Changing a minibinder against DNA N-6-adenine-methyltransferase

The target was DNA N-6-adenine-methyltransferase, with this sequence: MTENEQKDSWRTPPALFKPLRRKYRFRYDMAASDANHLLPRYFTAEHSALDADWSELKGWKWCNPPYSDPLPWVECAAHGRRTVMLLNQDTSTKWAKLARKTANLIILLDWRIRFIHAVTGEVGPSNNKCQQLIIFDEAPPIGSAQIEIMSEGELREYLNR

The starting binder had this sequence: QRVEFTEDERRLFFRAYIRLRFPEDPGLSVEEQFRRQAKKRGYSPEEADYFYPRFLIYLERKQ

Computed backbone of the complex, before any changes:
């Protein structure tokens, strides 16, 4: 399955995305497709966000990128700021180390997200890994990212503050 | 100056700029990093010769 087929097929569950959108008021979907996008302004594999300067985009960015090579996505977000990114949990890779050094907040989700099939609406299979939200605020962190572990309920409460 | 960049140039120059911000190989000079990115995008050495001074203008504006 190509990266385009994955983006055409799977979307972030509304129960996760809606509270995030309410808090951050995302303006761009950085890793989407014409068939499957969560926002009216979006980038695709053919018109890739990786070739754009994210700092020139006004407002907040949502990014659920392909997981095969996260490093260039983390680099773009670290440079451009105002981004919420969803990736698998990891601590030892080059991209995870960069995220820890350049993001403001990393929220380790204590459950496994089941993505929603964009065409059928069916709940997808269980993930082999838990995910994390990586928040790149306007200003870079002074030291390293604050790290929190949250249940689904705790996240919902945090996002409603 | 008011140099304008084509869309292809903006894409190349941004990728090269990101490599300077987050070096994969910190021993490479600015020009070596740039030429590596140009090559990855399929540009010839002669095309890279044309682009490199324009990339330096791009970098100046990113200050």
């Amino acid at each position: 399955m190509t990266e385009n087929e994955q983006k055409d097929s799977w979307r972030t569950p509304p129960a996760l995305f809606k509270p995030l959108r309410r808090k951050y008021r995302f303006r761009y979907d950085m890793a989407a497709s014409d068939a499957n996008h969560l926002l009216p302004r979006y980038f695709t594999a053919e018109h890739s966000a990786l070739d754009a300067d994210w700092s020139e985009l006004k407002g907040w960015k949502w990014c659920n990128p392909p997981y095969s090579d996260p490093l260039p996505w983390v680099e773009c977000a670290a440079h451009g700021r105002r981004t919420v990114m969803l990736l698998n949990q990891d601590t030892s890779t080059k991209w995870a180390k960069l995220a820890r050094k350049t993001a403001n907040l990393i929220i380790l989700l204590d459950w496994r997200i089941r993505f929603i099939h964009a065409v059928t609406g069916e709940v997808g299979p269980s993930n082999n890994k838990c995910q994390q939200l990586i928040i790149f605020d306007e200003a870079p962190p002074i030291g390293s990212a604050q790290i929190e572990i949250m249940s689904e309920g705790e996240l919902r409460e945090y996002l409603n503050r | 100056q008011r140099v304008e960049f084509t869309e292809d140039e903006r894409r190349l120059f941004f990728r090269a700029y990101i490599r300077l911000r987050f070096p994969e190989d910190p021993g490479l000079s600015v020009e070596e990093q740039f030429r590596r990115q140009a090559k990855k995008r399929g540009y010839s050495p002669e095309e890279a010769d044309y682009f490199y001074p324009r990339f330096l203008i791009y970098l100046e504006r990113k200050q």

Every structure and binding outcome here was predicted from a modelled interface, and none was measured.

Round 1 changed Phe14 to Tyr in the binder's first helix, and predicted binding was weaker. Phe14 had nestled among the target's Asp51, Ala52, Asp53, Cys76 and His79, whereas the variant could not be placed reliably. Tyrosine adds only a hydroxyl, so the site may have lacked the room or the hydrogen-bond partner for it. The starting design remained the running best.

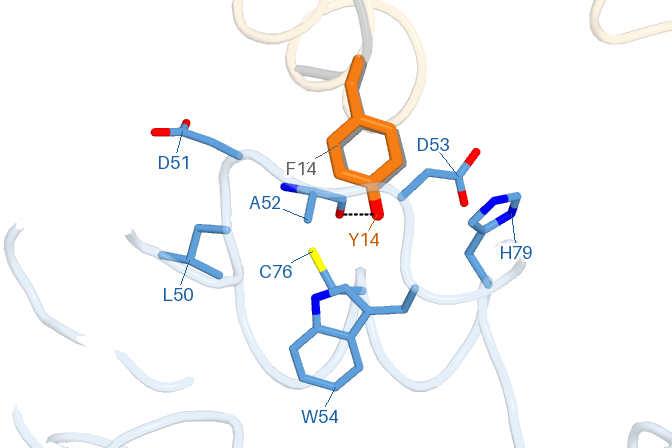
Phe14 to Tyr, with the old side chain in gray, the new one in orange and target residues, including Asp53, Cys76 and His79, in blue. Here and below, any dashes link polar atoms that lie close in one sampled model; a bond that most other predictions lack is treated as absent in the text.

Round 2 combined Arg19 to Ser in the first helix, Phe22 to Met in the following loop and Lys62 to Pro in the third helix. Together they were predicted to impair binding. Arg19 had formed a salt bridge with the target's Glu75, Phe22 had rested against its Glu75, Ala78 and Leu98, and Lys62 had paired with its Asp53 and Glu56. The new contacts were uncertain. Removing two positive charges from this acidic site was a plausible cost, but no single change could be blamed.

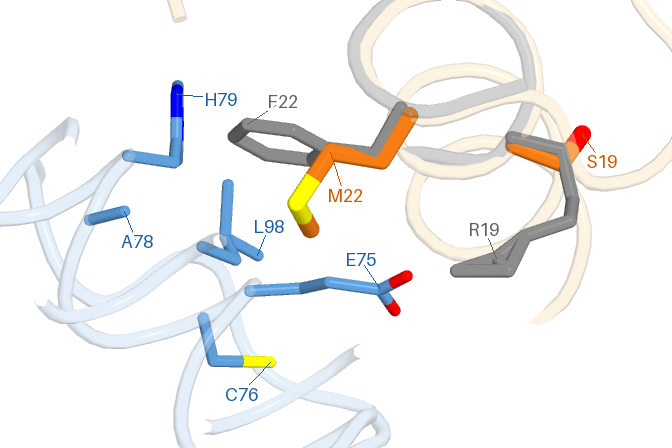
Phe22 to Met and Arg19 to Ser, laid onto the earlier design's pose, near target Glu75, Ala78 and Leu98.

Round 3 changed Phe14 to Glu, Tyr17 to Asp and Arg21 to Lys, all in the first helix, and the modelled interaction got much weaker. All three original residues had met the target's His79, the two rings by packing and the arginine by a hydrogen bond. No dependable bound arrangement emerged. The set probably suffered from losing aromatic surface and bringing negative charge toward the target's Asp51 and Asp53.

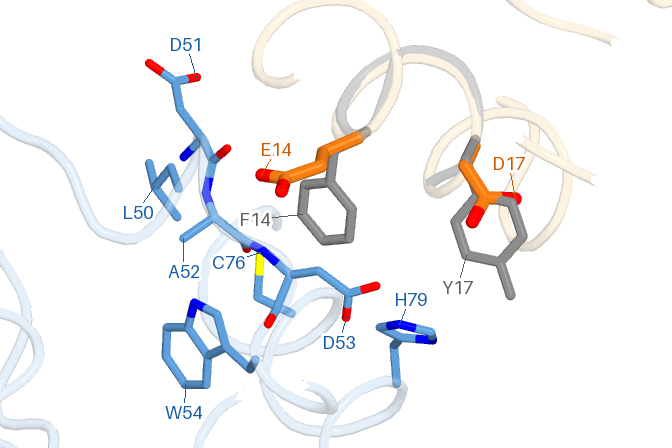
Phe14 to Glu and Tyr17 to Asp, laid onto the earlier design's pose, near target Asp51, Asp53 and His79.

In round 4, Arg11 to His in the first helix was predicted to improve binding. Both side chains lay against the target's Asp51, so the contacts did not explain the gain, although the compact histidine ring may have fitted more comfortably. His11 was carried forward in the new running best.

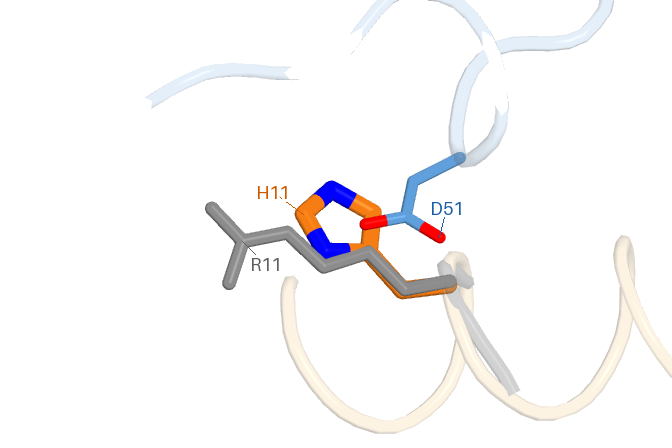
Arg11 to His beside target Asp51.

Round 5 changed the loop residue Phe22 to Leu, which was expected to hurt binding badly. In the running best, Phe22 had leaned on the target's Glu75 and Leu98, and with leucine the binder's position became uncertain. Since both side chains are hydrophobic, the reach and flat face of the ring seemed to matter.

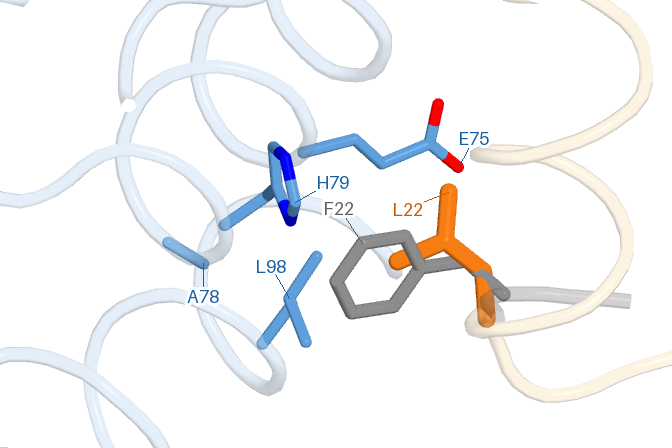
Phe22 to Leu, laid onto the earlier design's pose, near target Glu75, Ala78 and Leu98.

With Lys62 to Arg in the third helix, round 6 gave much weaker predicted binding. Lysine had made salt bridges to the target's Asp53 and Glu56, while the arginine variant had no trustworthy placement. The charge was unchanged, suggesting that lysine's small ammonium tip suited this pair of acids better than a broad guanidinium group did.

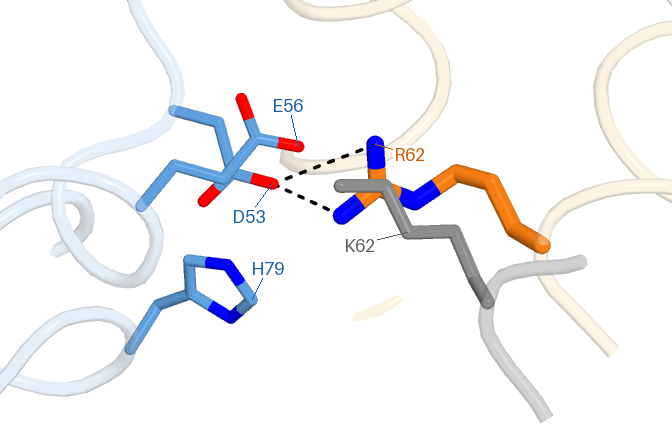
Lys62 to Arg near target Asp53, Glu56 and His79.

Round 7 brought together Phe14 to Tyr and Arg15 to Trp in the first helix and Glu24 to Leu in the loop. The modelled interaction weakened sharply. Phe14 had occupied its site by the target's Cys76 and His79, Arg15 had hydrogen-bonded to the backbone of target Leu50, and Glu24 had only grazed target Lys94. The variant's contacts could not be assigned. Tyr14 had already been unfavorable alone, and the bulky tryptophan may have added crowding.

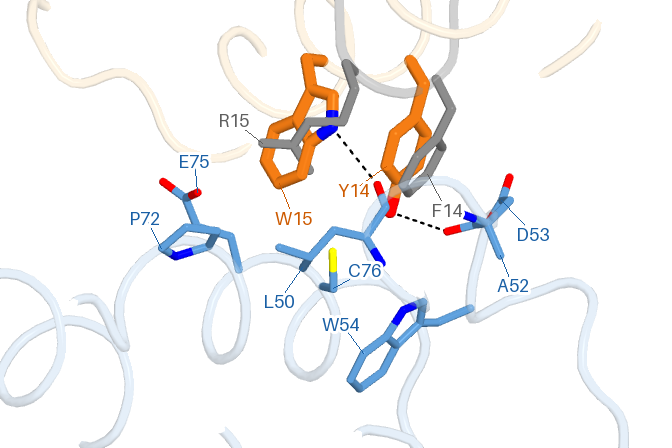
Phe14 to Tyr and Arg15 to Trp near target Leu50, Asp53, Pro72 and Cys76.

Round 8 changed His11 to Tyr and was predicted to impair binding severely. Histidine had sat against the target's Asp51, but tyrosine left the binder without a well-defined position. Arginine and histidine can both carry positive charge, so a larger, neutral ring may have been a poorer neighbor for that acid.

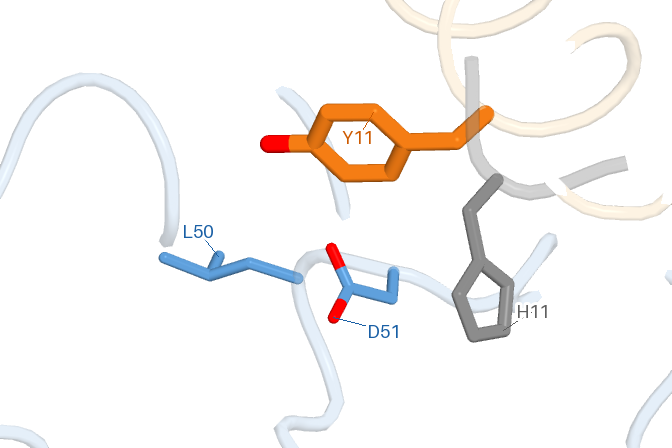
His11 to Tyr near target Leu50 and Asp51.

Round 9 changed Arg15 to Tyr, and predicted binding fell steeply. Arginine had donated a hydrogen bond to the backbone of the target's Leu50, and no reliable contacts could be read for its replacement. A stiff, uncharged ring probably could not stand in for a flexible, positive side chain so close to target Asp51.

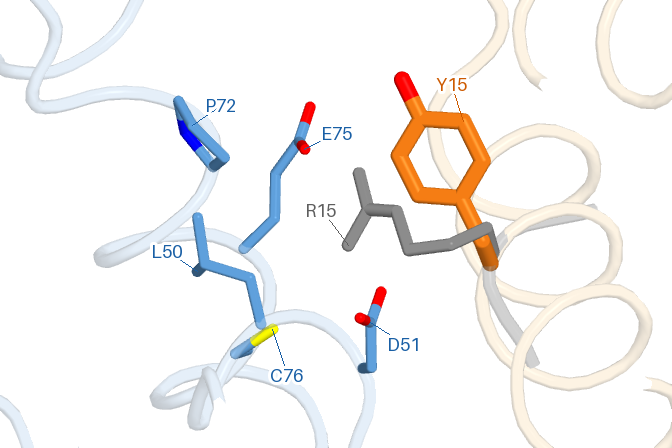
Arg15 to Tyr, laid onto the earlier design's pose, near target Leu50, Asp51 and Glu75.

In round 10, Lys62 to His made the modelled interaction far weaker. Where lysine had bridged the target's Asp53 and Glu56, histidine gave no convincing complex. Being shorter and mostly neutral, it was unlikely to serve both acids. Taken with round 6, this suggested that the position needed lysine's shape as well as its charge.

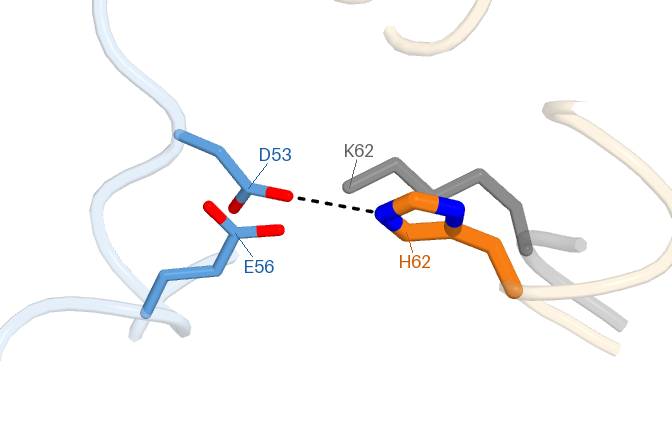
Lys62 to His near target Asp53 and Glu56.

Round 11 changed Arg21 to Leu at the end of the first helix, and predicted binding was stronger. A hydrogen bond to the target's His79 gave way to packing against the same residue. Exposed hydrogen bonds compete with water, so covering the histidine ring with a nonpolar side chain may have been worth more. Leu21 joined His11 in the running best.

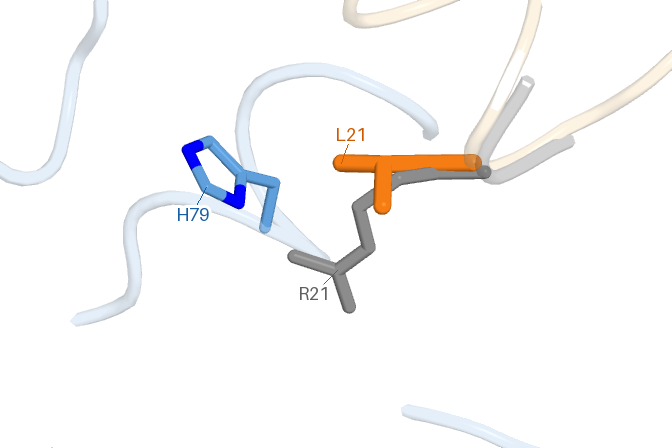
Arg21 to Leu beside target His79.

Round 12 combined Arg2 to Glu and Glu4 to Arg, in the binder's opening loop, with Ile18 to Arg in the first helix. Predicted binding was essentially unchanged. Positions 2 and 4 made no lasting contact before or after. Ile18 had lain against the target's Glu75 and His79, whereas Arg18 lay along its Glu75 and Cys76, formed a salt bridge with Glu75 and hydrogen-bonded to the Leu50 backbone. Elsewhere on the binder, Phe22 gained contact with target His79, but Arg15 lost its own hydrogen bond to Leu50, and Glu24 came close to the like-charged Glu75. Gains and losses may have cancelled, and none of these changes was kept.

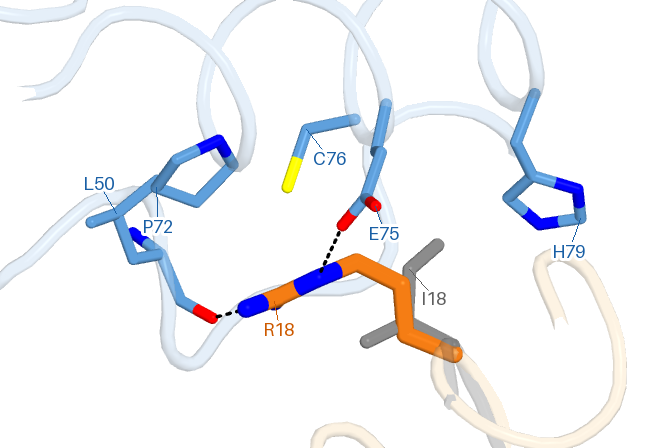
Ile18 to Arg near target Leu50, Glu75, Cys76 and His79.

Round 13 changed Glu24 to Leu alone, and this was expected to hurt binding greatly. The variant could not be positioned with any certainty. In the running best, this loop glutamate had made no consistent contact with the target, so the contacts offered no explanation.

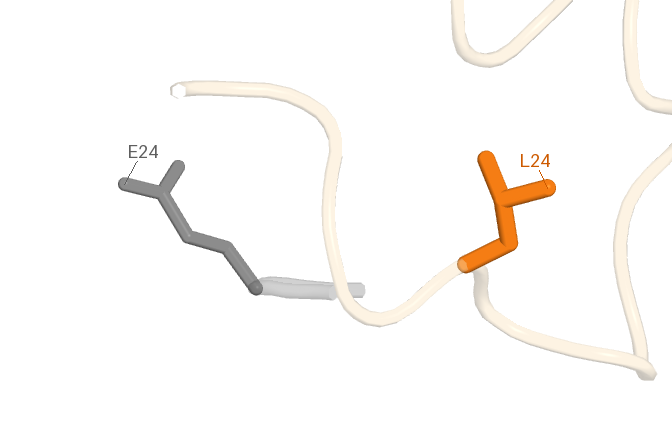
Glu24 to Leu, laid onto the earlier design's pose, with no target residue close enough to be drawn.

Round 14 combined Ile18 to Arg and Glu24 to Leu with Tyr50 to Arg in the binder's third helix, and the modelled interaction got stronger. Arg18 again lay along the target's Glu75 and Cys76, paired with Glu75 and hydrogen-bonded to the Leu50 backbone in place of binder Arg15. Phe22 again reached target His79. Leu24 only brushed the target's Leu71 and Glu75, and binder position 50 made no lasting contact in either form. Removing Glu24 may have relieved the repulsion suggested by round 12, but Leu24 alone had fared badly and Arg50 was never tested separately, so the credit belonged to the set. All three entered the running best.

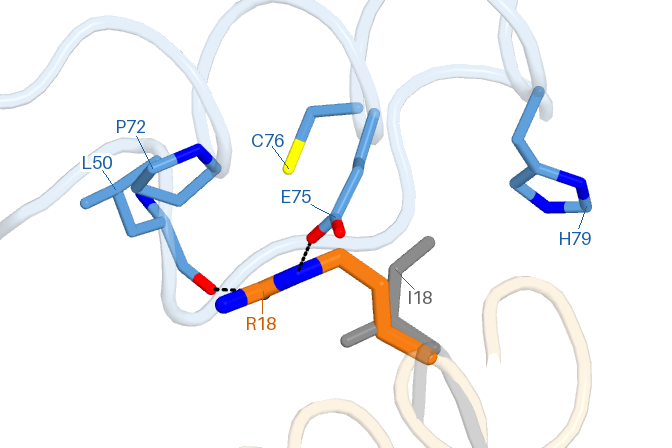
Ile18 to Arg among target Leu50, Pro72, Glu75 and Cys76.

In round 15, Arg18 to Glu was predicted to impair binding heavily. Arginine had supplied a salt bridge to the target's Glu75 and a hydrogen bond to its Leu50 backbone, and the variant found no reliable fit. Glutamate cannot donate that hydrogen bond and probably repelled Glu75.

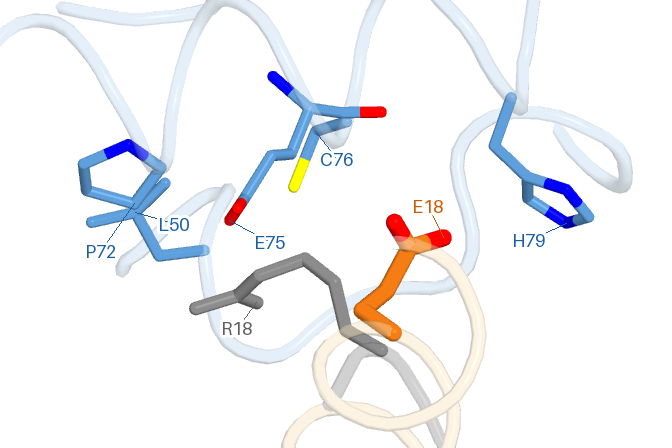
Arg18 to Glu near target Leu50, Glu75 and Cys76.

Round 16 changed Arg18 to Leu, and predicted binding was much weaker. Leucine touched the target's Cys76 and His79 but made neither of arginine's polar contacts. The binder's Arg15 left target Leu50 and Asp51 for contact with Pro72 and a salt bridge with Glu75, while Phe14 lost target Cys76 and Leu24 met target Lys94. Because isoleucine had been tolerated here earlier, this rearrangement may have mattered alongside the lost charge. Arg18 stayed.

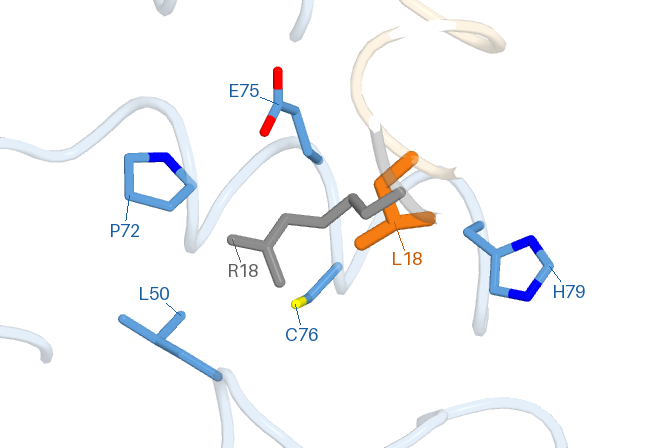
Arg18 to Leu near target Glu75, Cys76 and His79.

The best design overall came from round 14 and carried Arg11 to His, Ile18 to Arg, Arg21 to Leu, Glu24 to Leu and Tyr50 to Arg. Its predicted binding was far stronger than that of the start, and its interface was modelled with confidence.

Its sequence was: QRVEFTEDERHLFFRAYRRLLFPLDPGLSVEEQFRRQAKKRGYSPEEADRFYPRFLIYLERKQ

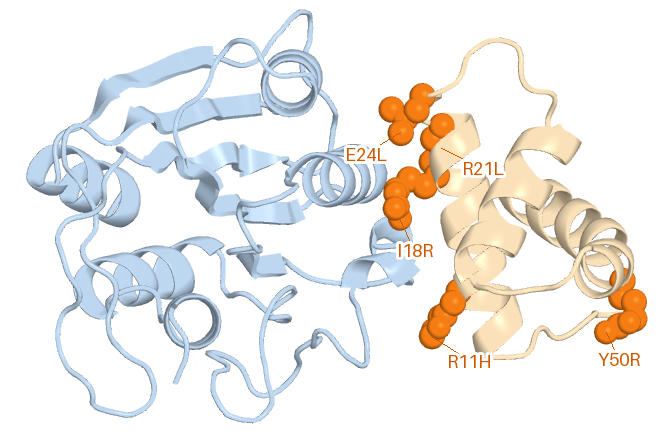
The whole final complex, with the target in pale blue, the binder in pale orange and the side chains that differ from the start as orange spheres.

The predictions favored a binder whose first helix and following loop covered the target around Cys76 and His79 with aromatic and nonpolar side chains. That meant phenylalanine at binder positions 14 and 22 and leucine at 21, alongside Tyr17, which was never changed alone. Around this patch they favored positive partners for the target's acids: Arg15 and Arg41 for Asp51, Arg18 and Arg19 for Glu75, and Lys62 for Asp53 and Glu56. Of these, Arg41 in the second helix went untested, and Arg18 was part of a gain only with Leu24 and Arg50. Histidine was the preferred residue at binder position 11.

On the binder, the predictions disfavored tyrosine at 11, 14 or 15, glutamate or leucine at 18, and leucine at 24 without its accompanying changes. They also argued against swaps that looked conservative, such as Phe22 to Leu and Lys62 to Arg, because this target appeared to select for side-chain shape as well as charge and hydrophobicity.